The target is a plasmid stabilization system protein from Cyanobacteriota. The site in question combines a patch of aromatic and methionine side chains with a glutamate-rich loop.

Target sequence: MEVVWSSGFKRSFRKITKKTPQLKNQIVNVLRLLTDDPFTPSLKSHKLGGNLAGLWSCSVTYDCRIIFNFSEDEELLEMVILLIDIGSHDEVY

The binder is an antibody Fv, starting from: VH: QVQLVQSGAEVKKPGSSVKVSCKASGGSFSSYTMHWVRQAPGQGLEWIGRILPSKGITNYNQKFKGRATITADKSTSTAYMELSSLRSEDTAVYYCARAREDQPGNFGYWGQGTLVTVSS VL: QIQLTQSPSSLSASVGDRVTITCSASSSVSFIYWYQQKPGKAPKAWIYYTNQLQSGVPSRFSGSGSGTDYTLTISSLQPEDFATYYCQQVGSKSWTFGGGTKVEIK

The two are predicted to dock like this:
């Protein structure tokens, strides 16, 4: 399943990798796992509630989460994983 | 909410064509993919194809490529499915369906169905 | 193109029975959807992303599985559960349904 970056995710990715460059490789590895199977056990993917109802979260590290959703790509008409945001537990929730 | 209303039942002869309509209301039309699914009497569900109205982009089940044509008219919020060279095995109920906004491929909205009977 | 094989094609069971329906994919998929269809009506979305119940679906329904093997389970069959159940996979270029499992109440 293809992974697509939203503009919001791009901004948050730039911020977090500038602050903590060591996270870049871990994020790239999580994105590869999402492409293969978003329900891979190590990702701990789960539905979100409250203001984020309808979105999903997966783990990069203990304190770093990726917020994503399933979407249809307008160009290819294919189901894709749309990356919404990335950050600490407090920043994304 | 989103409602899908289809054209009425049709009786066709082998070798002819049928065009079924699906009018959407209660939500955005052009930004959501419309799907067509059929069901022969006593049989399962069979995906025919889809269209994204904003772009006019279509995909078809290989089984129907060359016989099915899916179109959309954004000004009337109506999708169409045309099936040509009809045979008796094309006798089915034809549905239009649309996914829920946050669940691609999960058809939460269905038309009432259009029975197409192909008989000699 | 991925084929989905549902088993059994039909079953009869008593009210209160535990019912299990299987859906096997010809190659690995990330998840499947389930639909309930009653005679003369359009299908209803029932379970999505393998195990997530649609709003209004009774908690006696559950979904599970991974890879090629998926199940829908009804823990205690009720008269209103008489229907045909379809699994579905969504792929890059082709979307396919299983052949359906008709559940009849004895």
């Amino acid at each position: 399943m293809e992974v697509v970056w939203s503009s919001g995710f791009k901004r948050s990715f730039r911020k977090i990798t500038k602050k903590t460059p060591q996270l870049k490789n871990q994020i790239v590895n999580v994105l590869r796992l999402l492409t293969d199977d978003p329900f891979t056990p190590s990702l701990k993917s789960h539905k979100l509630g409250g203001n984020l109802a309808g979105l999903w979260s997966c783990s990069v590290t203990y304190d770093c989460r990726i917020i994503f959703n399933f979407s249809e790509d307008e160009e290819l008409l294919e189901m894709v994983i749309l990356l919404i945001d990335i950050g600490s537990h407090d920043e994304v929730y | 909410q989103v409602q899908l209303v289809q054209s009425g039942a049709e009786v066709k002869k082998p070798g002819s064509s049928v065009k079924v309509s699906c009018k959407a209301s209660g939500g955005s039309f052009s930004s959501y993919t419309m799907h067509w699914v059929r069901q022969a009497p006593g049989q399962g569900l069979e995906w025919i194809g889809r269209i994204l109205p904003s772009k006019g982009i279509t995909n078809y089940n290989q089984k129907f490529k060359g016989r099915a044509t899916i179109t959309a008219d954004k000004s009337t919020s109506t999708a169409y499915m045309e099936l040509s060279s009809l045979r008796s095995e094309d006798t089915a109920v034809y549905y239009c369906a649309r996914a829920r906004e946050d669940q691609p491929g999960n058809f939460g909205y269905w038309g009432q169905g259009t029975l197409v009977t192909v008989s000699s | 193109q991925i084929q989905l094989t549902q088993s059994p094609s039909s079953l009869s069971a008593s009210v209160g029975d535990r019912v299990t329906i299987t859906c096997s994919a010809s190659s690995s998929v990330s998840f499947i959807y389930w639909y309930q269809q009653k005679p003369g009506k359009a299908p209803k979305a029932w379970i999505y992303y393998t195990n997530q119940l649609q709003s209004g679906v009774p908690s006696r329904f559950s979904g599970s599985g991974s890879g090629t093997d998926y199940t829908l389970t009804i823990s205690s069959l009720q008269p209103e559960d008489f229907a045909t159940y379809y699994c579905q996979q969504v792929g890059s270029k082709s979307w396919t349904f299983g052949g359906g499992t008709k559940v009849e109440i004895k």

Numbering runs sequentially along each chain, not by an antibody scheme. Binder residues are marked heavy or light, and all others are the target's. Every structure and binding outcome here comes from prediction, with nothing measured. Each step is compared with the reference, the best design so far.

Step 1 is heavy L52D/light S30N. Heavy Leu52 in CDR-H2 rests against target Glu74 and Leu77, and light Ser30 in CDR-L1 against Pro38. According to the prediction, this variant binds worse than the starting design. Light Asn30 meets Met1, while heavy Asp52 sits close to Glu74. Repulsion between the two acids is a likely cause, though neither edit is tested alone.

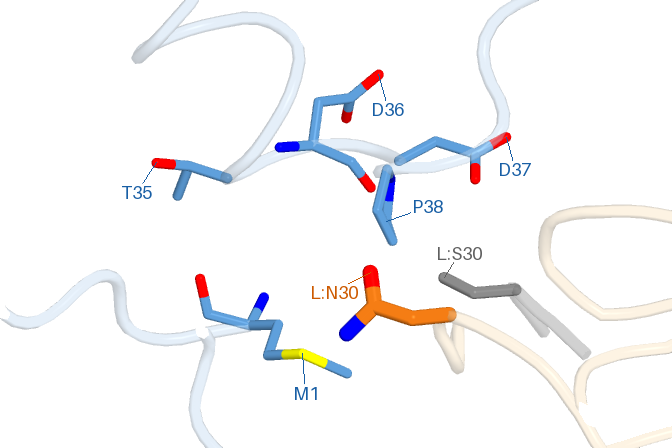
Light S30N near target Met1, Asp37 and Pro38, with the old side chain gray, the new one orange and target residues blue. Throughout, dashed lines are the polar contacts of just the one model drawn; the discussion ignores those that don't recur across predictions.

Step 2 is light F31L/S92N. Light Phe31 in CDR-L1 contacts target Met1, Phe39, Phe70 and Met79, while light Ser92 in CDR-L3 grazes Leu77 and Glu78. With these edits, affinity is expected to increase, and the variant becomes the reference. Light Leu31 keeps Met1 and Phe70, and light Asn92 only brushes Glu78. Light Ser30 gains a hydrogen bond to the Met1 backbone, and heavy Lys55 a salt bridge to Glu74. The smaller leucine may let its loop settle differently, but the credit belongs to the pair.

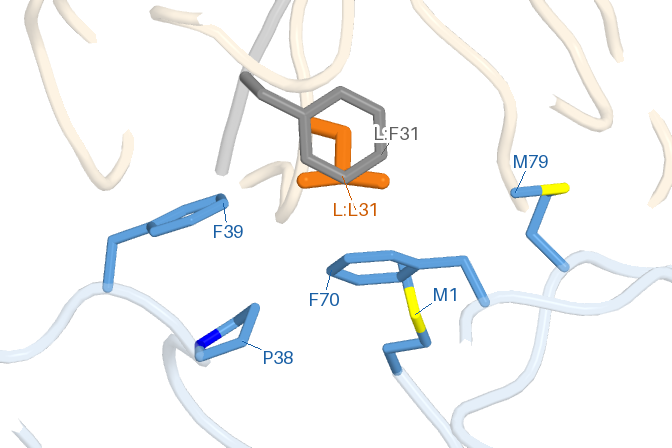
Light F31L among target Met1, Phe39, Phe70 and Met79.

Step 3, heavy R50Y, replaces a CDR-H2 arginine that forms a salt bridge with target Glu72 and leans on Leu77. Carrying it, the binder is modelled to bind worse than the reference. Heavy Tyr50 hardly reaches Leu77, so the cost probably reflects lost packing and a lost positive charge beside an acidic surface.

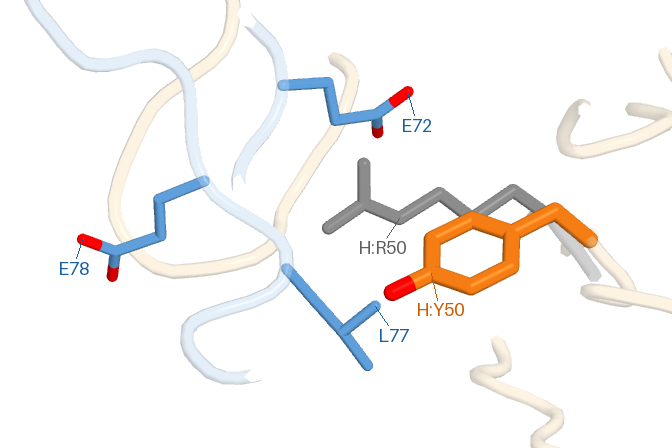
Heavy R50Y beside target Glu72, Leu77 and Glu78.

Step 4 is heavy P104G/light Y49V. Heavy Pro104 in CDR-H3 sits against target Ser71 and Met79, and light Tyr49 in CDR-L2 against Phe39, Trp56 and Phe70. The prediction has this variant binding worse. Light Val49 still reaches those aromatics, but heavy Gly104 only skims Phe70 and Met79. Losing proline's bulk and rigidity is a plausible cause, although the smaller valine may contribute.

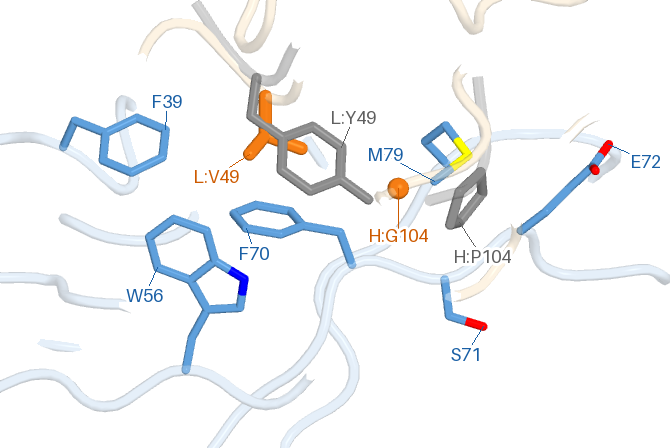
Light Y49V and heavy P104G with target Phe39, Trp56, Phe70, Ser71 and Met79.

Step 5 is light L31F/N92K, where the leucine touches target Met1 and Phe70 and the asparagine brushes Glu78. Predicted affinity stays about where it was, so the reference stands. Light Phe31 contacts Met1, Phe39 and Met79, and light Lys92 lies against Glu78, but the hydrogen bond and salt bridge gained in step 2 disappear. Gains and losses may cancel.

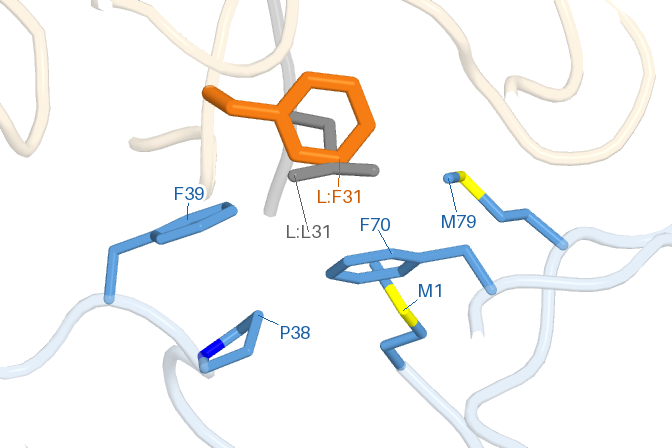
Light L31F with target Met1, Phe39, Phe70 and Met79.

Step 6, light L31D, replaces the same leucine on target Met1 and Phe70. With aspartate there, the binder is computed to bind far worse. No reliable pose emerges, so there are no contacts to read, but burying a charge in this hydrophobic patch would presumably be costly.

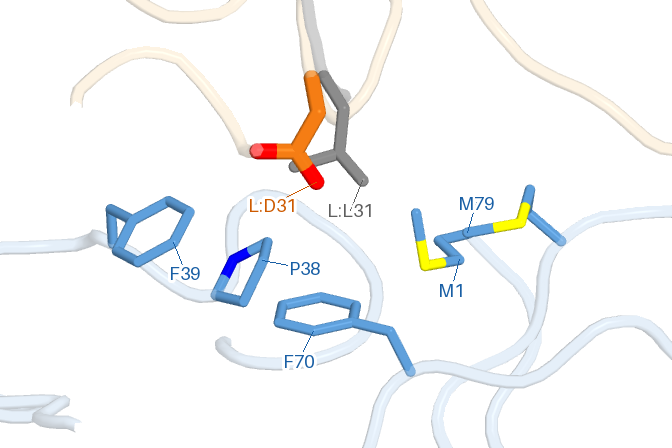
Light L31D laid onto the reference pose, near target Met1, Phe39, Phe70 and Met79.

Step 7, light K93G, removes a CDR-L3 lysine that only grazes target Leu76, Leu77 and Glu78. According to the prediction, the variant binds better, and it becomes the reference. Light Gly93 forms a backbone-to-backbone hydrogen bond with Leu76. Heavy Thr33 gains hydrogen bonds to Glu74 and heavy His35 meets Leu77, although the heavy Lys55 salt bridge goes. Glycine probably supplies the room or flexibility for the main chains to pair.

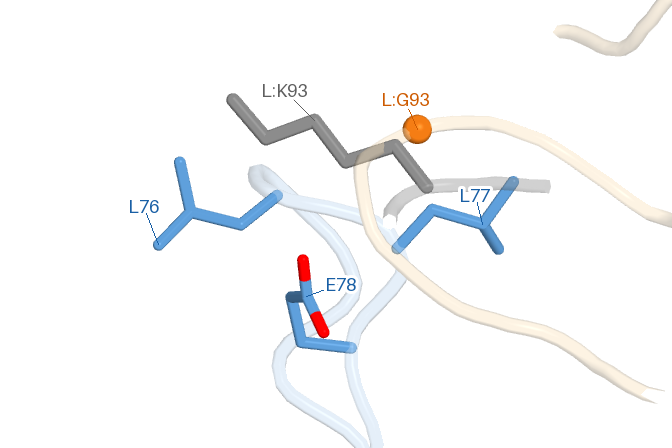
Light K93G beside target Leu76, Leu77 and Glu78.

Step 8 is heavy R50Y/light S30T. Heavy Arg50 now hydrogen-bonds to the backbone of target Glu74 and Glu75 and rests on Leu77, while light Ser30 bonds to the Met1 backbone. Affinity is expected to fall sharply. The pose shifts, heavy Tyr50 scarcely meets Leu77, and light Thr30 touches Met1 and Pro38 without the hydrogen bond. Step 3 suggests that losing the arginine explains part of the drop.

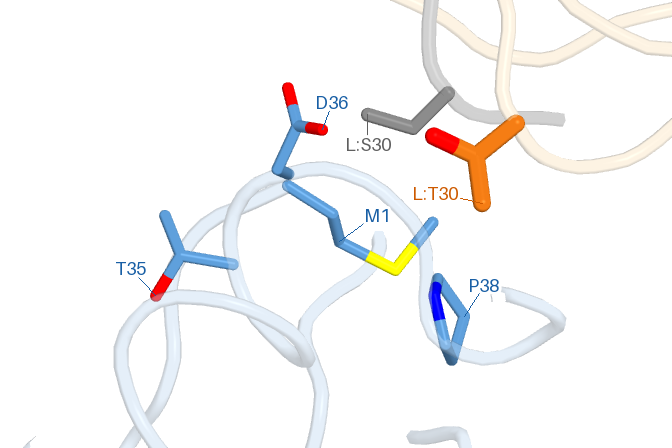
Light S30T near target Met1, Thr35, Asp36 and Pro38.

Step 9, light L31Y, changes the leucine now nestled among target Met1, Phe70 and Met79. Carrying tyrosine, the binder is predicted to bind far worse, and it cannot be placed with confidence. Since phenylalanine can be accommodated here, the extra hydroxyl may be too polar or reach too far.

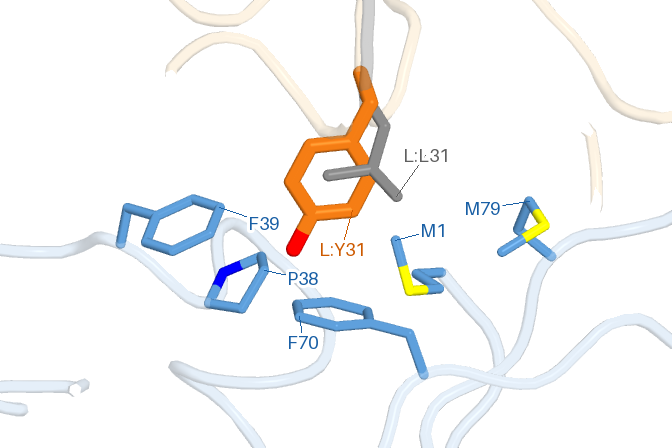
Light L31Y laid onto the reference pose, near target Met1, Phe39, Phe70 and Met79.

Step 10, light L31F/N51R, changes that leucine again, along with a CDR-L2 asparagine resting on target Phe39. The modelled variant binds worse. Light Phe31 contacts Met1, Pro38, Phe39 and Phe70, and light Arg51 stays on Phe39. Across the interface, heavy Thr33 loses its bonds to Glu74, and heavy Arg50 its bond to Glu75. Added bulk may nudge the Fv, but the two edits cannot be separated.

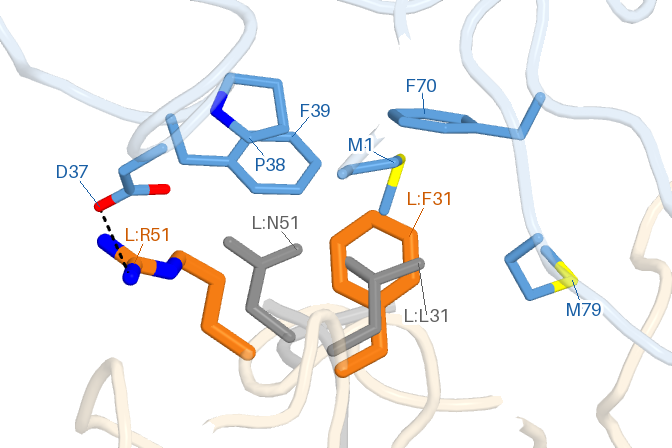
Light L31F/N51R with target Met1, Pro38, Phe39 and Phe70.

Step 11, heavy L52V, shortens a leucine lying against target Glu74 and Glu75. Affinity is expected to stay roughly put, and the edit is not kept. Heavy Val52 retains Glu74, and the heavy Lys55 salt bridge returns as hydrogen bonds to Glu74 and Glu75 are lost, which looks like an even trade.

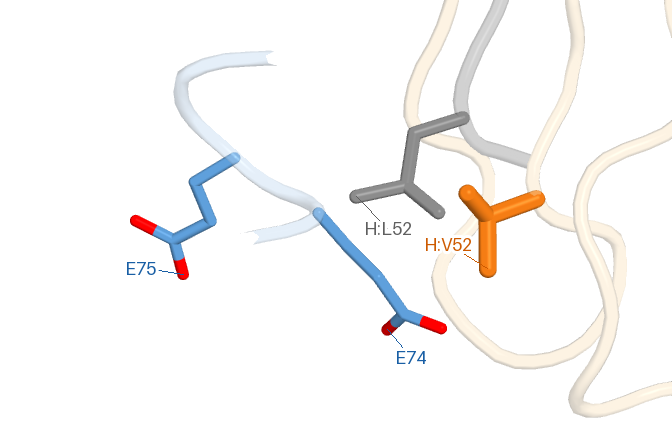
Heavy L52V beside target Glu74 and Glu75.

Step 12, light Q52V, replaces a CDR-L2 glutamine lying on target Trp56. With valine, the binder is computed to bind worse. The Trp56 contact persists, but light Ser30 and light Gly93 lose their hydrogen bonds to the target backbone. The shorter, branched side chain may alter how the light chain seats.

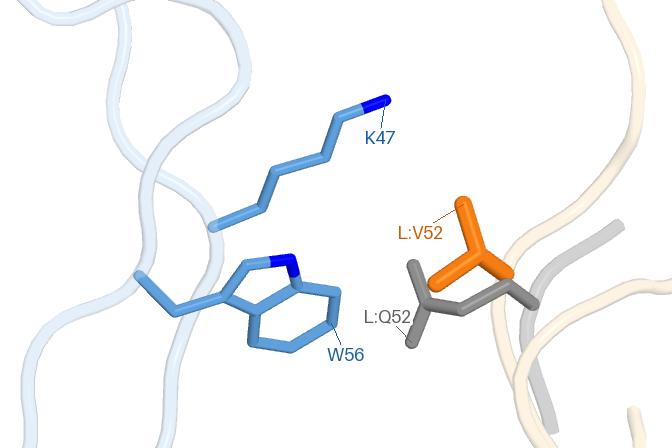
Light Q52V near target Lys47 and Trp56.

Step 13, light W95V, swaps out a CDR-L3 tryptophan that has no consistent contact with the target. According to the prediction, the variant binds better, making it the reference. Light Val95 only brushes Leu77. Heavy Asn59 gains contact with Leu77 and heavy Pro104 with Met79, while the heavy Thr33 and His35 contacts from step 7 go. The benefit seems indirect, perhaps because removing bulk lets neighbours resettle.

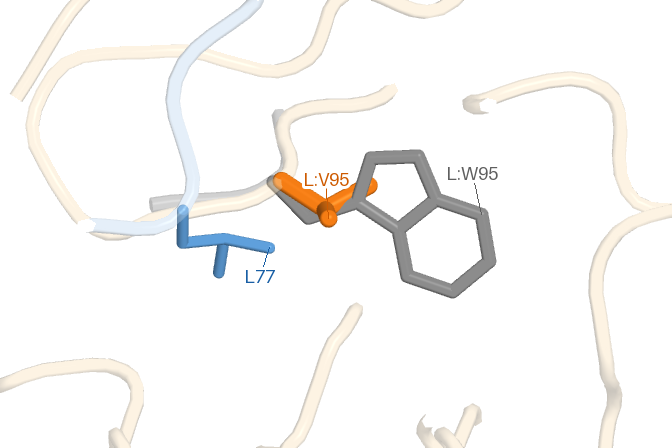
Light W95V beside target Leu77.

Step 14, light Y49H, changes the tyrosine now resting on target Phe70. Predicted affinity decreases. Light His49 still touches Phe70, but light Gly93 loses its bond to Leu76. As may also be true of valine in step 4, a smaller side chain probably covers this aromatic surface less well.

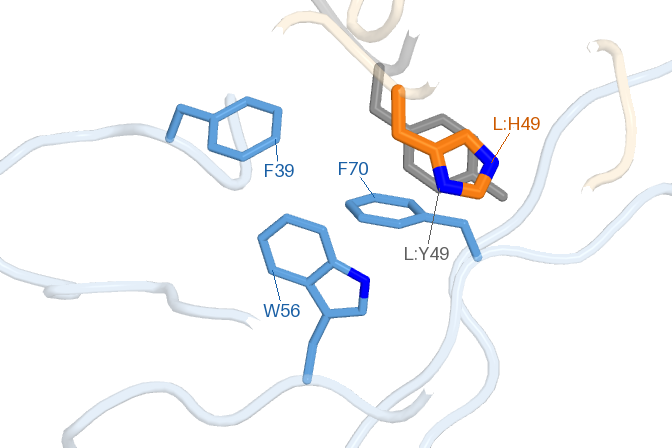
Light Y49H with target Phe39, Trp56 and Phe70.

Step 15, heavy S31K, replaces a CDR-H1 serine that just reaches target Glu74. Carrying it, the binder is modelled to bind much like the reference, which stays. Heavy Lys31 is equally marginal to Glu74, probably too peripheral for its charge to matter.

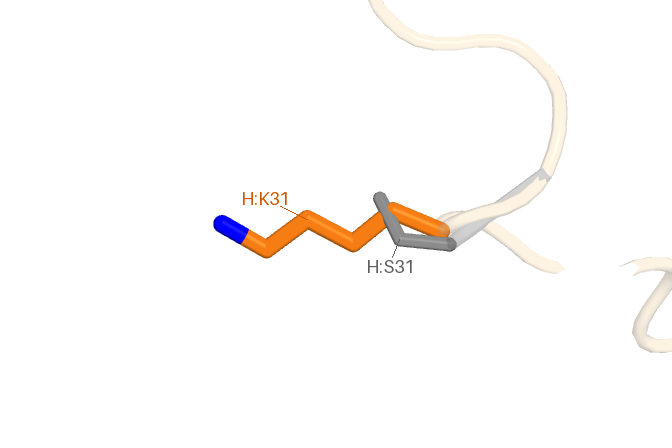
Heavy S31K, with no target residue close enough to draw.

Step 16, light Q52W, returns to the glutamine on target Trp56. The prediction has this variant binding worse. Light Trp52 touches both Lys47 and Trp56, so the contacts do not explain the loss.

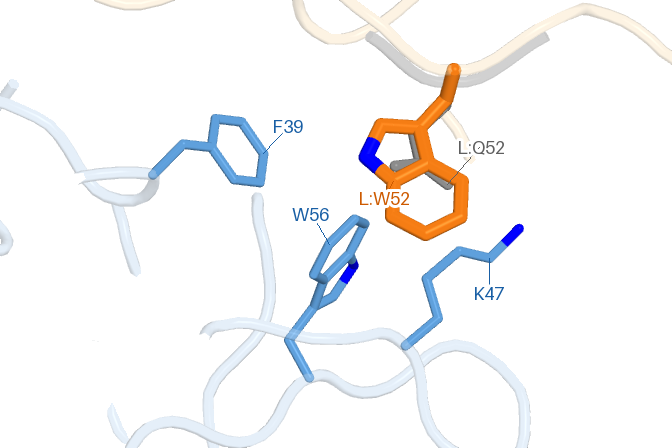
Light Q52W near target Phe39, Lys47 and Trp56.

The best design overall is the step 13 variant, carrying light F31L/S92N/K93G/W95V. It is predicted to bind far better than the start, with a confidently modelled interface.

Its sequence: VH: QVQLVQSGAEVKKPGSSVKVSCKASGGSFSSYTMHWVRQAPGQGLEWIGRILPSKGITNYNQKFKGRATITADKSTSTAYMELSSLRSEDTAVYYCARAREDQPGNFGYWGQGTLVTVSS VL: QIQLTQSPSSLSASVGDRVTITCSASSSVSLIYWYQQKPGKAPKAWIYYTNQLQSGVPSRFSGSGSGTDYTLTISSLQPEDFATYYCQQVGNGSVTFGGGTKVEIK

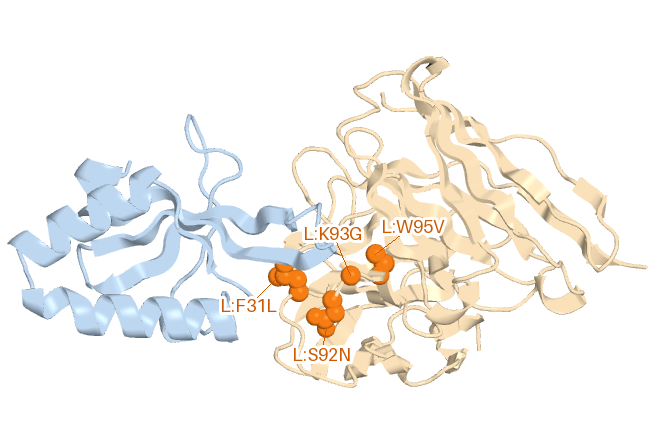
The final complex, with the target pale blue, the binder pale orange and side chains that differ from the start as orange spheres.

On the target's hydrophobic patch, the predictions favor a nonpolar side chain such as leucine at light 31, against Met1, Phe70 and Met79. Around it, they favor light Tyr49 on Phe70, light Gln52 on Trp56 and light Ser30 bonding to the Met1 backbone. Along the acidic loop, they favor heavy Arg50, with leucine or valine at heavy 52. In CDR-L3, small residues do well: light Gly93 pairs with the backbone of Leu76 and Leu77, and light Val95 is preferred to tryptophan.

They argue most strongly against aspartate or tyrosine at light 31, and also against tyrosine at heavy 50, histidine at light 49, and valine or tryptophan at light 52. An acid at heavy 52 and glycine at heavy 104 look unfavorable too, though that evidence comes only from paired edits.